Engineer: This site on an SCP2 domain-containing protein from Bacillota exposes methionines and a phenylalanine beside loops bearing lysine and arginine. How does an antibody Fv cover a greasy patch with a charged rim?

Target: MTIAELLEKLKAQIAANPAKIANLKATYQFELTGEGGGTYHAVFDNGQYKIGEGPVENPGCTITMATSDFFALMERKLNPMAAFMSGKLKIRGDMGQAMKLHQLFS

Starting Fv: VH: EVQLVQSGAEVKKPGSSVKVSCKASGGSFKAYAASWVRQAPGQGLEWMGAIYLRYDFTNYAQKFQGRVTITADESTSTAYMELSSLRSEDTAVYYCARFDDGKEPFDYWGQGTLVTVSS VL: NFMLTQPHSVSESPGKTVTISCTRSSGNIDDDFIQWYQQRPGSAPTTVIYEDNKRPSGVPDRFSGSIDSSSNSASLTISGLKTEDEADYYCQSDDFSLLIMIFGGGTKLTVL

Co-folded model of the target and the binder:
């Protein structure tokens, strides 16, 4: 799986169930390390969203993972609680908004 | 291997506090979260809260919010759980637990600490 | 947050198969991973299943986990029952949006 393939899958999931982001107002930065990684951002504004490459100014929440672990998380092959406890999933900023990511992918 | 050794059994009066310790040996102390789980006699497991050492972050079950404090001392590799305003229904075995390297949850448990609350 | 409901007890004969259910009260069972713990009398719990259906090292393959989305439940299945399997079994899940852990009420397995 590539980041581009993942992004298309996420957009399709949101389109199929837009209620998941209806009350989400958050700015996320994703720092994906290792092969195939990079920096990405996602901005949610109560039903609207924008996903792009590169950093964003003043993200409310920054999520850092190895790219392979991030794919495993998105494919439901990695437990997010276990990843958080072990430090595979690193979070800086608003912890409450970071936890809402689970709602987007379930 | 990681080993978790807890402080000894305690007998407490209603209205007092208890502080249970959990000393870790082996592995990295900061790489793991420390959870506290209790079990009243003949009852099930009940999660009380955890300290996430990498983030210096602590979270509690709603039932215990305001009565429980979970702390850690990195210099002694020891986590603590303090429960205040004790009542008879707080009589339980108190376990500490932690993950090893994030692959499996609760792989390591302490031996448990019996806290008896009676007048 | 949600509750996890287990039968209070189950029993079965050696060599047979038993299934222990774990039903989630609200939200979807698929939202969060399920772990299963075994606890013998006087001992701390040990993990027998994690992430719905995975076995830790040293857990025999006669222990298996599954998810049934239609009944909003998880199951622990133990085949080829041995007398040593007699224990209490707990399911556990996370509410990751709140960073809390939730245990089921526990099931006493008797092997007769």
């Amino acid at each position: 799986m590539t980041i581009a393939e993942l992004l298309e899958k996420l957009k399709a999931q949101i389109a199929a169930n837009p209620a998941k982001i209806a009350n989400l107002k958050a700015t996320y930065q994703f720092e994906l390390t290792g092969e195939g990684g990079g920096t990405y951002h996602a901005v949610f504004d109560n039903g609207q969203y924008k996903i792009g490459e590169g950093p964003v100014e003043n993200p409310g929440c920054t999520i850092t993972m190895a790219t392979s672990d991030f794919f495993a998380l998105m494919e439901r092959k990695l437990n997010p609680m276990a990843a958080f406890m072990s430090g595979k999933l690193k979070i800086r900023g608003d912890m409450g908004q970071a936890m809402k990511l689970h709602q987007l992918f379930s | 291997e990681v080993q978790l050794v807890q402080s000894g059994a305690e007998v407490k009066k209603p209205g007092s506090s208890v502080k249970v310790s959990c000393k870790a040996s082996g592995g990295s102390f900061k790489a793991y979260a420390a959870s506290w789980v209790r079990q009243a006699p003949g009852q099930g497991l009940e999660w009380m809260g955890a300290i996430y050492l990498r983030y210096d972050f602590t979270n509690y079950a709603q039932k215990f919010q305001g009565r429980v404090t979970i702390t850690a001392d990195e210099s002694t590799s020891t986590a603590y759980m303090e429960l205040s305003s004790l009542r008879s229904e707080d009589t339980a075995v108190y376990y500490c637990a932690r993950f090893d390297d994030g692959k499996e949850p609760f792989d390591y448990w302490g031996q448990g600490t019996l806290v008896t609350v009676s007048s | 947050n949600f509750m996890l409901t287990q039968p209070h007890s189950v029993s079965e004969s050696p060599g047979k198969t038993v299934t222990i259910s774990c039903t989630r009260s609200s939200g979807n069972i698929d939202d969060d991973f399920i772990q299963w713990y075994q606890q013998r009398p006087g001992s701390a719990p040990t993990t027998v299943i994690y992430e719905d259906n995975k076995r830790p090292s040293g857990v025999p393959d006669r222990f298996s986990g599954s998810i049934d989305s239609s009944s909003n439940s998880a199951s622990l299945t133990i085949s080829g029952l041995k007398t040593e399997d007699e224990a209490d079994y707990y399911c556990q899940s996370d509410d990751f949006s709140l960073l809390i852990m939730i245990f089921g009420g526990g099931t006493k397995l008797t092997v007769l």

Analyst: Every structure here is predicted and every verdict on binding is computed from it, not measured. H: and L: mark the binder's heavy and light chains, and target residues have no prefix. Numbering runs sequentially along each chain.

Engineer: Would H:F99L make the binder better?

Analyst: Probably not; predicted binding looks unchanged. Either side chain at this CDR-H3 position rests against M85, so that contact apparently needs no ring. The starting Fv remains the working design.

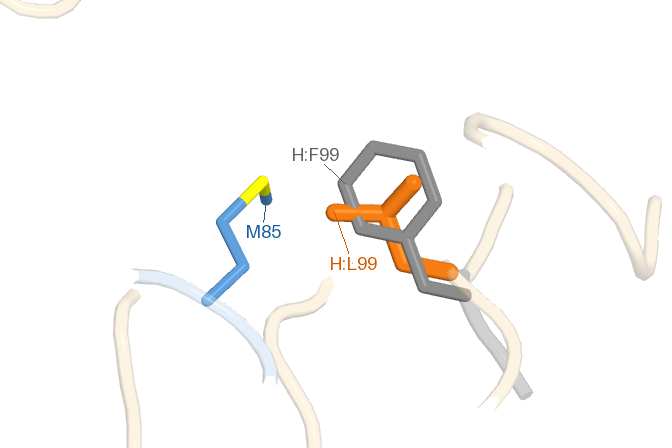
H:F99L is shown beside M85, with the old side chain gray, the new one orange and the target blue. The close-ups each come from a single predicted structure, whose polar contacts are dashed; some don't hold up in repeat predictions, and the text doesn't count them.

Engineer: Does L:F33V+L:D52F+L:S97Y+L:M101Q impair binding?

Analyst: Yes, predicted binding is severely impaired, and the set is dropped. Beforehand, L:F33 lies against R76, L78, N79 and P80, L:D52 forms a salt bridge with R76, L:S97 grazes M99 and Q103, and L:M101 touches M85. The variant has no reliable pose, so its contacts are unknown, and no single substitution can be blamed.

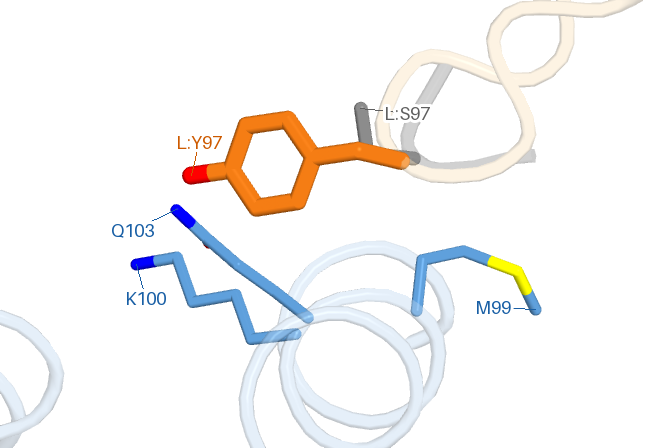
L:S97Y is shown with M99, K100 and Q103.

Engineer: Does L:F96I give a better or a worse binder?

Analyst: Neither; the prediction stays comparable. In CDR-L3, isoleucine retains P80, M81 and H102 but gives up F84, L89 and M99. The ring's extra reach seems dispensable, though phenylalanine stays.

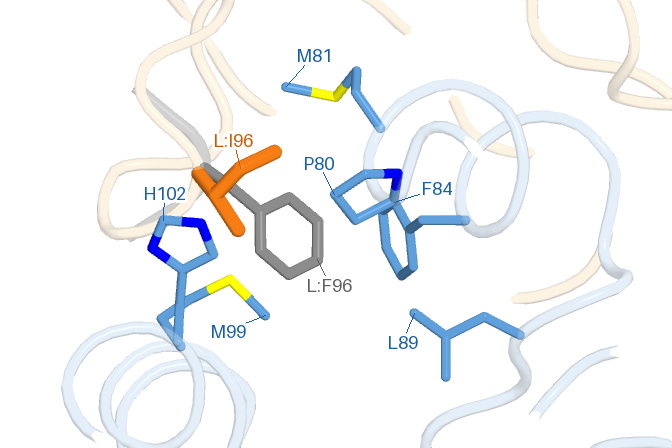
L:F96I is shown among P80, M81, F84, L89, M99 and H102.

Engineer: What does L:N53D do to the strength of the complex?

Analyst: Nothing notable in the model, so it is not adopted. Neither residue at this CDR-L2 position makes lasting contact with the target.

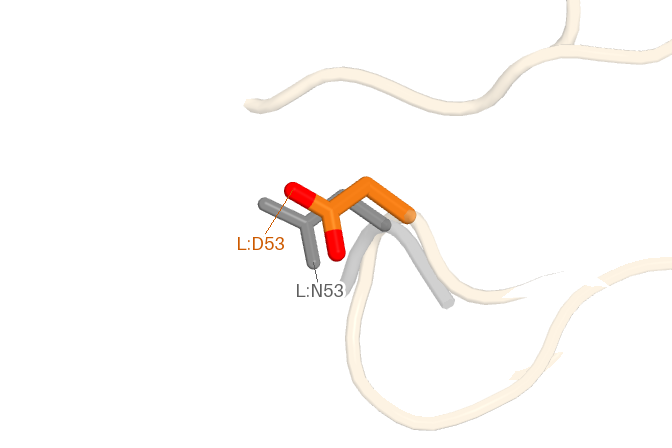
L:N53D is shown with no target residue close enough to draw.

Engineer: How's binding affected by H:Y52F+H:L53R+H:F99Y+L:M101F?

Analyst: Positively, by prediction, and this becomes the working design. In CDR-H2, H:F52 keeps F84 and M85, while position H:53 stays off the target. H:Y99 adds A82 to its M85 contact, and L:F101 in CDR-L3 adds M81 to its own. Elsewhere, H:Y32 meets S86 and L:D94 hydrogen-bonds to N79. Fuller packing around the methionines may explain the gain, but the credit belongs to the group.

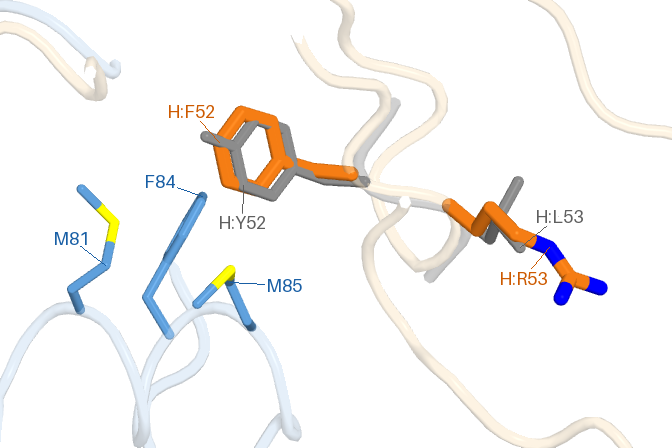
H:Y52F+H:L53R is shown with M81, F84 and M85.

Engineer: Tell me whether L:D30W+L:D31S+L:D94M+L:F96M affects binding.

Analyst: It doesn't appear to in the prediction, so the set is left out. L:W30 preserves a backbone hydrogen bond to R76. L:S31 touches S106, and both it and L:D32 gain hydrogen bonds to H102. However, L:M94 keeps M81 without the N79 bond, and L:M96 loses L89. These changes may cancel out.

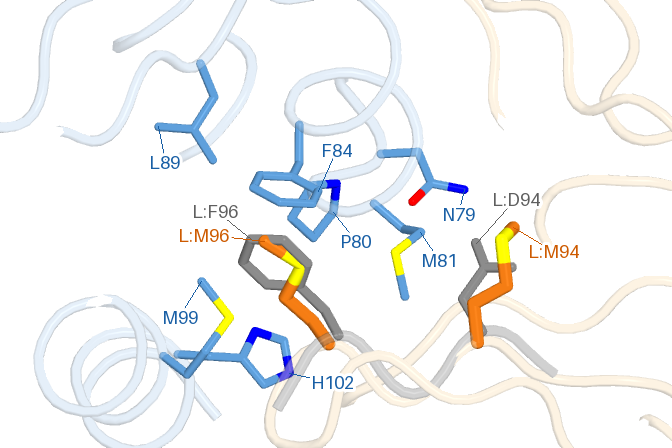
L:F96M+L:D94M is shown with target residues including N79, M81, F84 and H102.

Engineer: Would L:L99Q make the binder better?

Analyst: Probably not; predicted binding looks worse, so leucine stays in CDR-L3. Glutamine touches the same M81, F84 and M99, and L:S97 even gains a hydrogen bond to the M99 backbone. The likely cost is taking a polar amide out of water and placing it among nonpolar side chains.

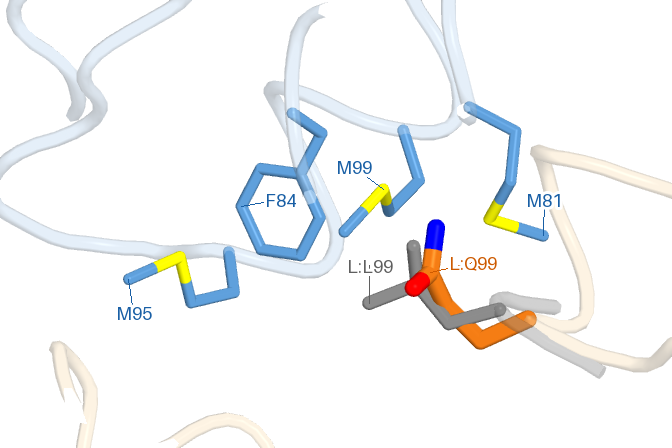
L:L99Q is shown with M81, F84, M95 and M99.

Engineer: Does L:D32N impair binding?

Analyst: No, it improves predicted binding and joins the working design. This CDR-L1 residue goes from brushing R76 and H102 to brushing N79, which explains little. Elsewhere, L:D31 gains a salt bridge with R76, and H:R54 no longer sits close to the likewise positive K90, although the H:Y32 contact with S86 and the L:D30 bond to R76 disappear. The benefit may be indirect.

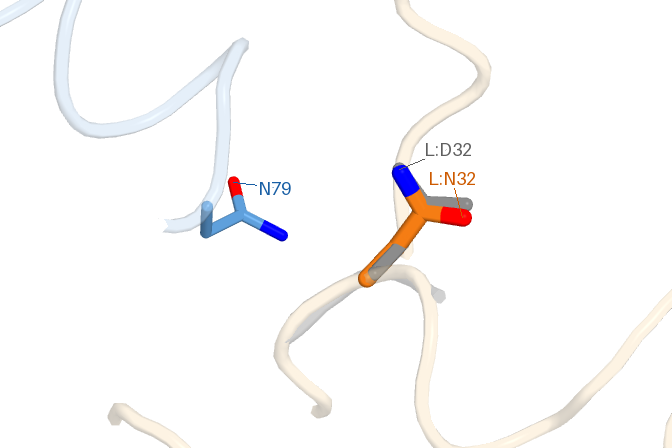
L:D32N is shown near N79, with the old binder laid onto the new pose.

Engineer: Is the binder better or worse with H:F106P?

Analyst: Far better, as modelled, and proline is carried forward. Phenylalanine at this CDR-H3 position has no stable target contact, whereas proline sits against A82 and S86 in a shifted pose. H:Y99 reaches S86, H:R54 packs against K90, and H:Y55 moves its hydrogen bond from the backbone of L89 to that of I91. The L:D31 salt bridge is lost. Proline's compact, constrained ring plausibly lets the loop settle against the target helix.

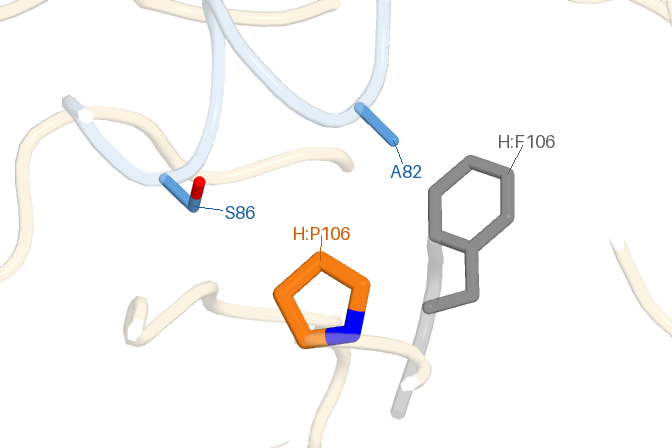
H:F106P is shown with A82 and S86, with the old binder laid onto the new pose.

Engineer: What does H:E104R do to the strength of the complex?

Analyst: It weakens it greatly in the prediction, so glutamate stays. H:E104 in CDR-H3 forms a salt bridge with K88, while arginine finds no steady partner. Reversing the charge removes that attraction and may add repulsion.

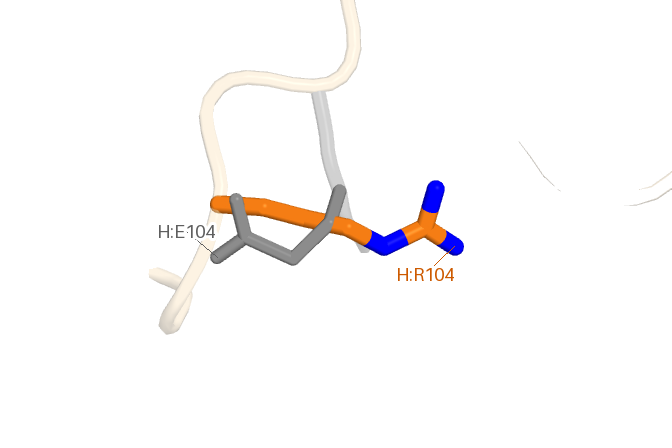
H:E104R is shown with the old binder laid onto the new pose and no target residue close enough to draw.

Engineer: How's binding affected by H:Y99G?

Analyst: Very negatively, by prediction, and tyrosine is retained. Glycine loses the packing against M85 and S86. The H:E104 salt bridge and the H:P106 contact with S86 also go, and new backbone hydrogen bonds from H:A33 to M85 and L:N32 to R76 do not compensate. Since leucine is tolerated in the first trial, the need is probably for side-chain bulk, which may also brace the loop.

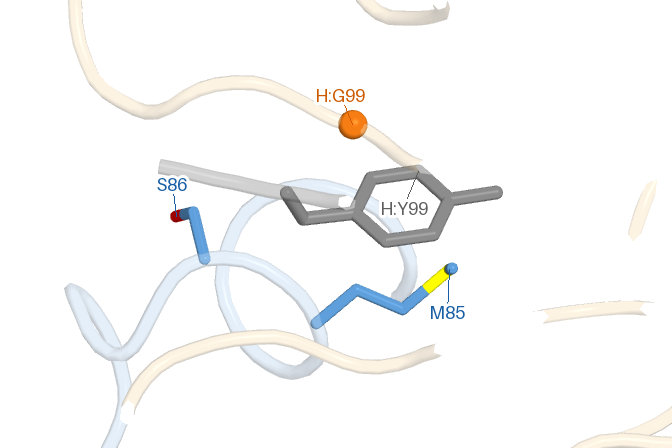
H:Y99G is shown beside M85 and S86.

Engineer: Tell me whether H:Y32T+H:Y55F+H:D101Y+L:D30S affects binding.

Analyst: It seems to: predicted binding weakens, and the set is discarded. H:Y55 packs against F84, I91 and M95 and bonds to the I91 backbone, whereas phenylalanine, lacking the hydroxyl, holds none of these. H:T32 adds bonds to the M85 and G87 backbones, H:Y101 keeps K88 but trades S86 for G87, and L:S30 makes the same backbone bond to R76 as its predecessor. Losing the H:Y55 anchor is a plausible cause, but other contacts rearrange too, and this trial cannot isolate it.

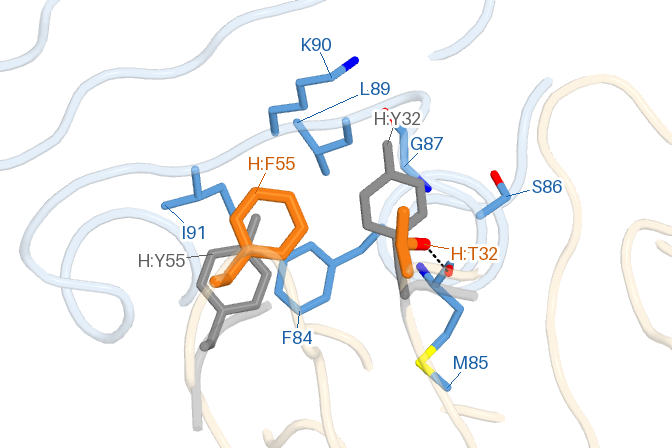
H:Y55F+H:Y32T is shown with target residues including F84, M85, G87 and I91.

Engineer: Would H:D100S+H:P106V+L:F33I+L:K54R make the binder better?

Analyst: Probably not; it looks far worse in the model and is rejected. H:S100 loses a faint touch on S86, and H:V106 loses A82 and S86. L:I33 keeps only N79 from the stretch that phenylalanine covers, and L:R54 loses lysine's hydrogen bond to the K77 backbone. Both chains shed contacts, so the damage may be shared.

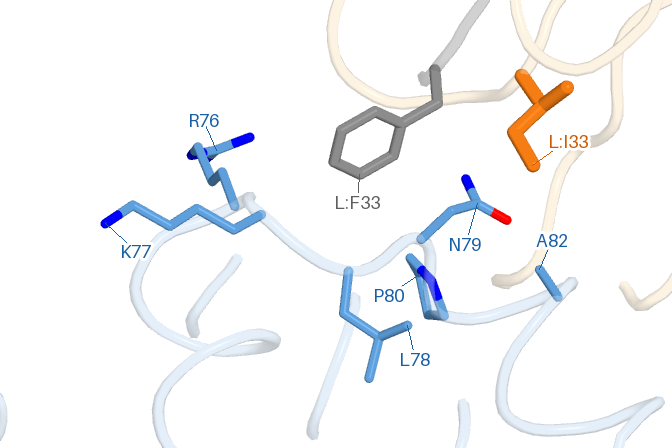
L:F33I is shown with R76, K77, L78, N79, P80 and A82.

Engineer: Does L:L99M impair binding?

Analyst: No; predicted binding is left intact. Methionine covers the same M81, F84 and M99, and new L:S97 hydrogen bonds to the M99 and Q103 backbones bring no clear gain, so leucine stays. Set beside the glutamine result, this suggests that nonpolar character matters more here than exact shape.

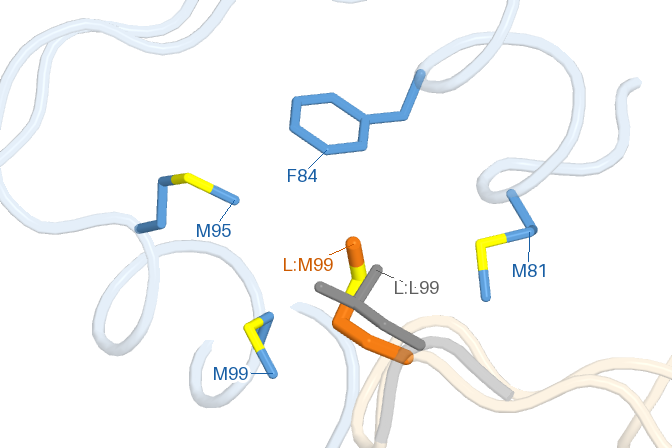
L:L99M is shown with M81, F84, M95 and M99.

Engineer: Does H:P106S turn this into a better or a worse binder?

Analyst: A worse one, by prediction, so proline remains. Serine loses A82 and S86, and both H:D101 and H:E104 let go of K88, though L:N32 gains a backbone bond to R76. Phenylalanine, valine and serine all lack steady contact here, which supports the idea that proline shapes the loop.

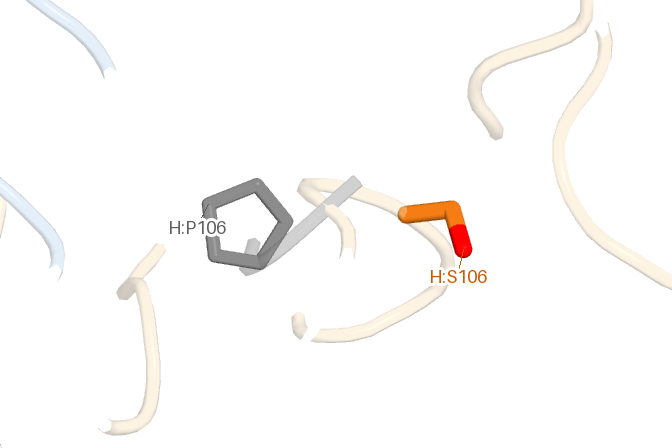
H:P106S is shown with the old binder laid onto the new pose and no target residue close enough to draw.

Engineer: Which design is best overall?

Analyst: The one carrying H:Y52F+H:L53R+H:F99Y+H:F106P+L:D32N+L:M101F, which is predicted to bind far better than the start.

Final Fv: VH: EVQLVQSGAEVKKPGSSVKVSCKASGGSFKAYAASWVRQAPGQGLEWMGAIFRRYDFTNYAQKFQGRVTITADESTSTAYMELSSLRSEDTAVYYCARYDDGKEPPDYWGQGTLVTVSS VL: NFMLTQPHSVSESPGKTVTISCTRSSGNIDDNFIQWYQQRPGSAPTTVIYEDNKRPSGVPDRFSGSIDSSSNSASLTISGLKTEDEADYYCQSDDFSLLIFIFGGGTKLTVL

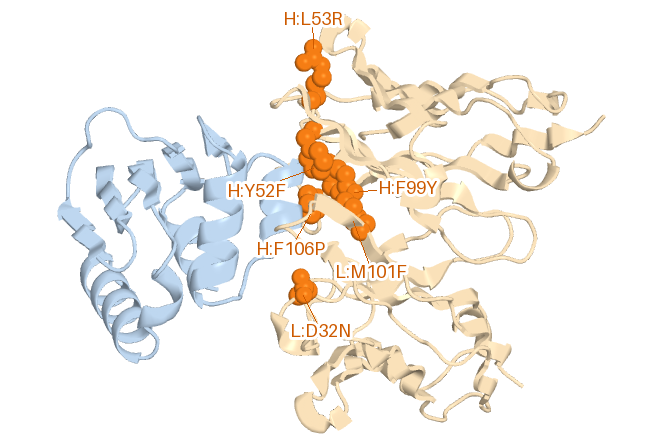
The final complex is shown with the target pale blue, the binder pale orange and side chains that differ from the start as orange spheres.

Engineer: What does this target want from a binder?

Analyst: The predictions favor nonpolar cover over M81, F84 and M85, supplied by H:F52, H:Y99, L:F96, L:L99 and L:F101. Shape has some latitude, since isoleucine serves at L:96 and methionine at L:99. They also favor proline at H:106 against the helix, an acid at H:104 facing K88, and asparagine over aspartate at L:32.

H:Y55 on the target strand, and L:F33, L:D52 and L:K54 along the R76 loop, look worth keeping, though they are changed only in groups. The models argue against a polar amide at L:99, a missing side chain at H:99, a positive charge at H:104 and the loss of proline at H:106.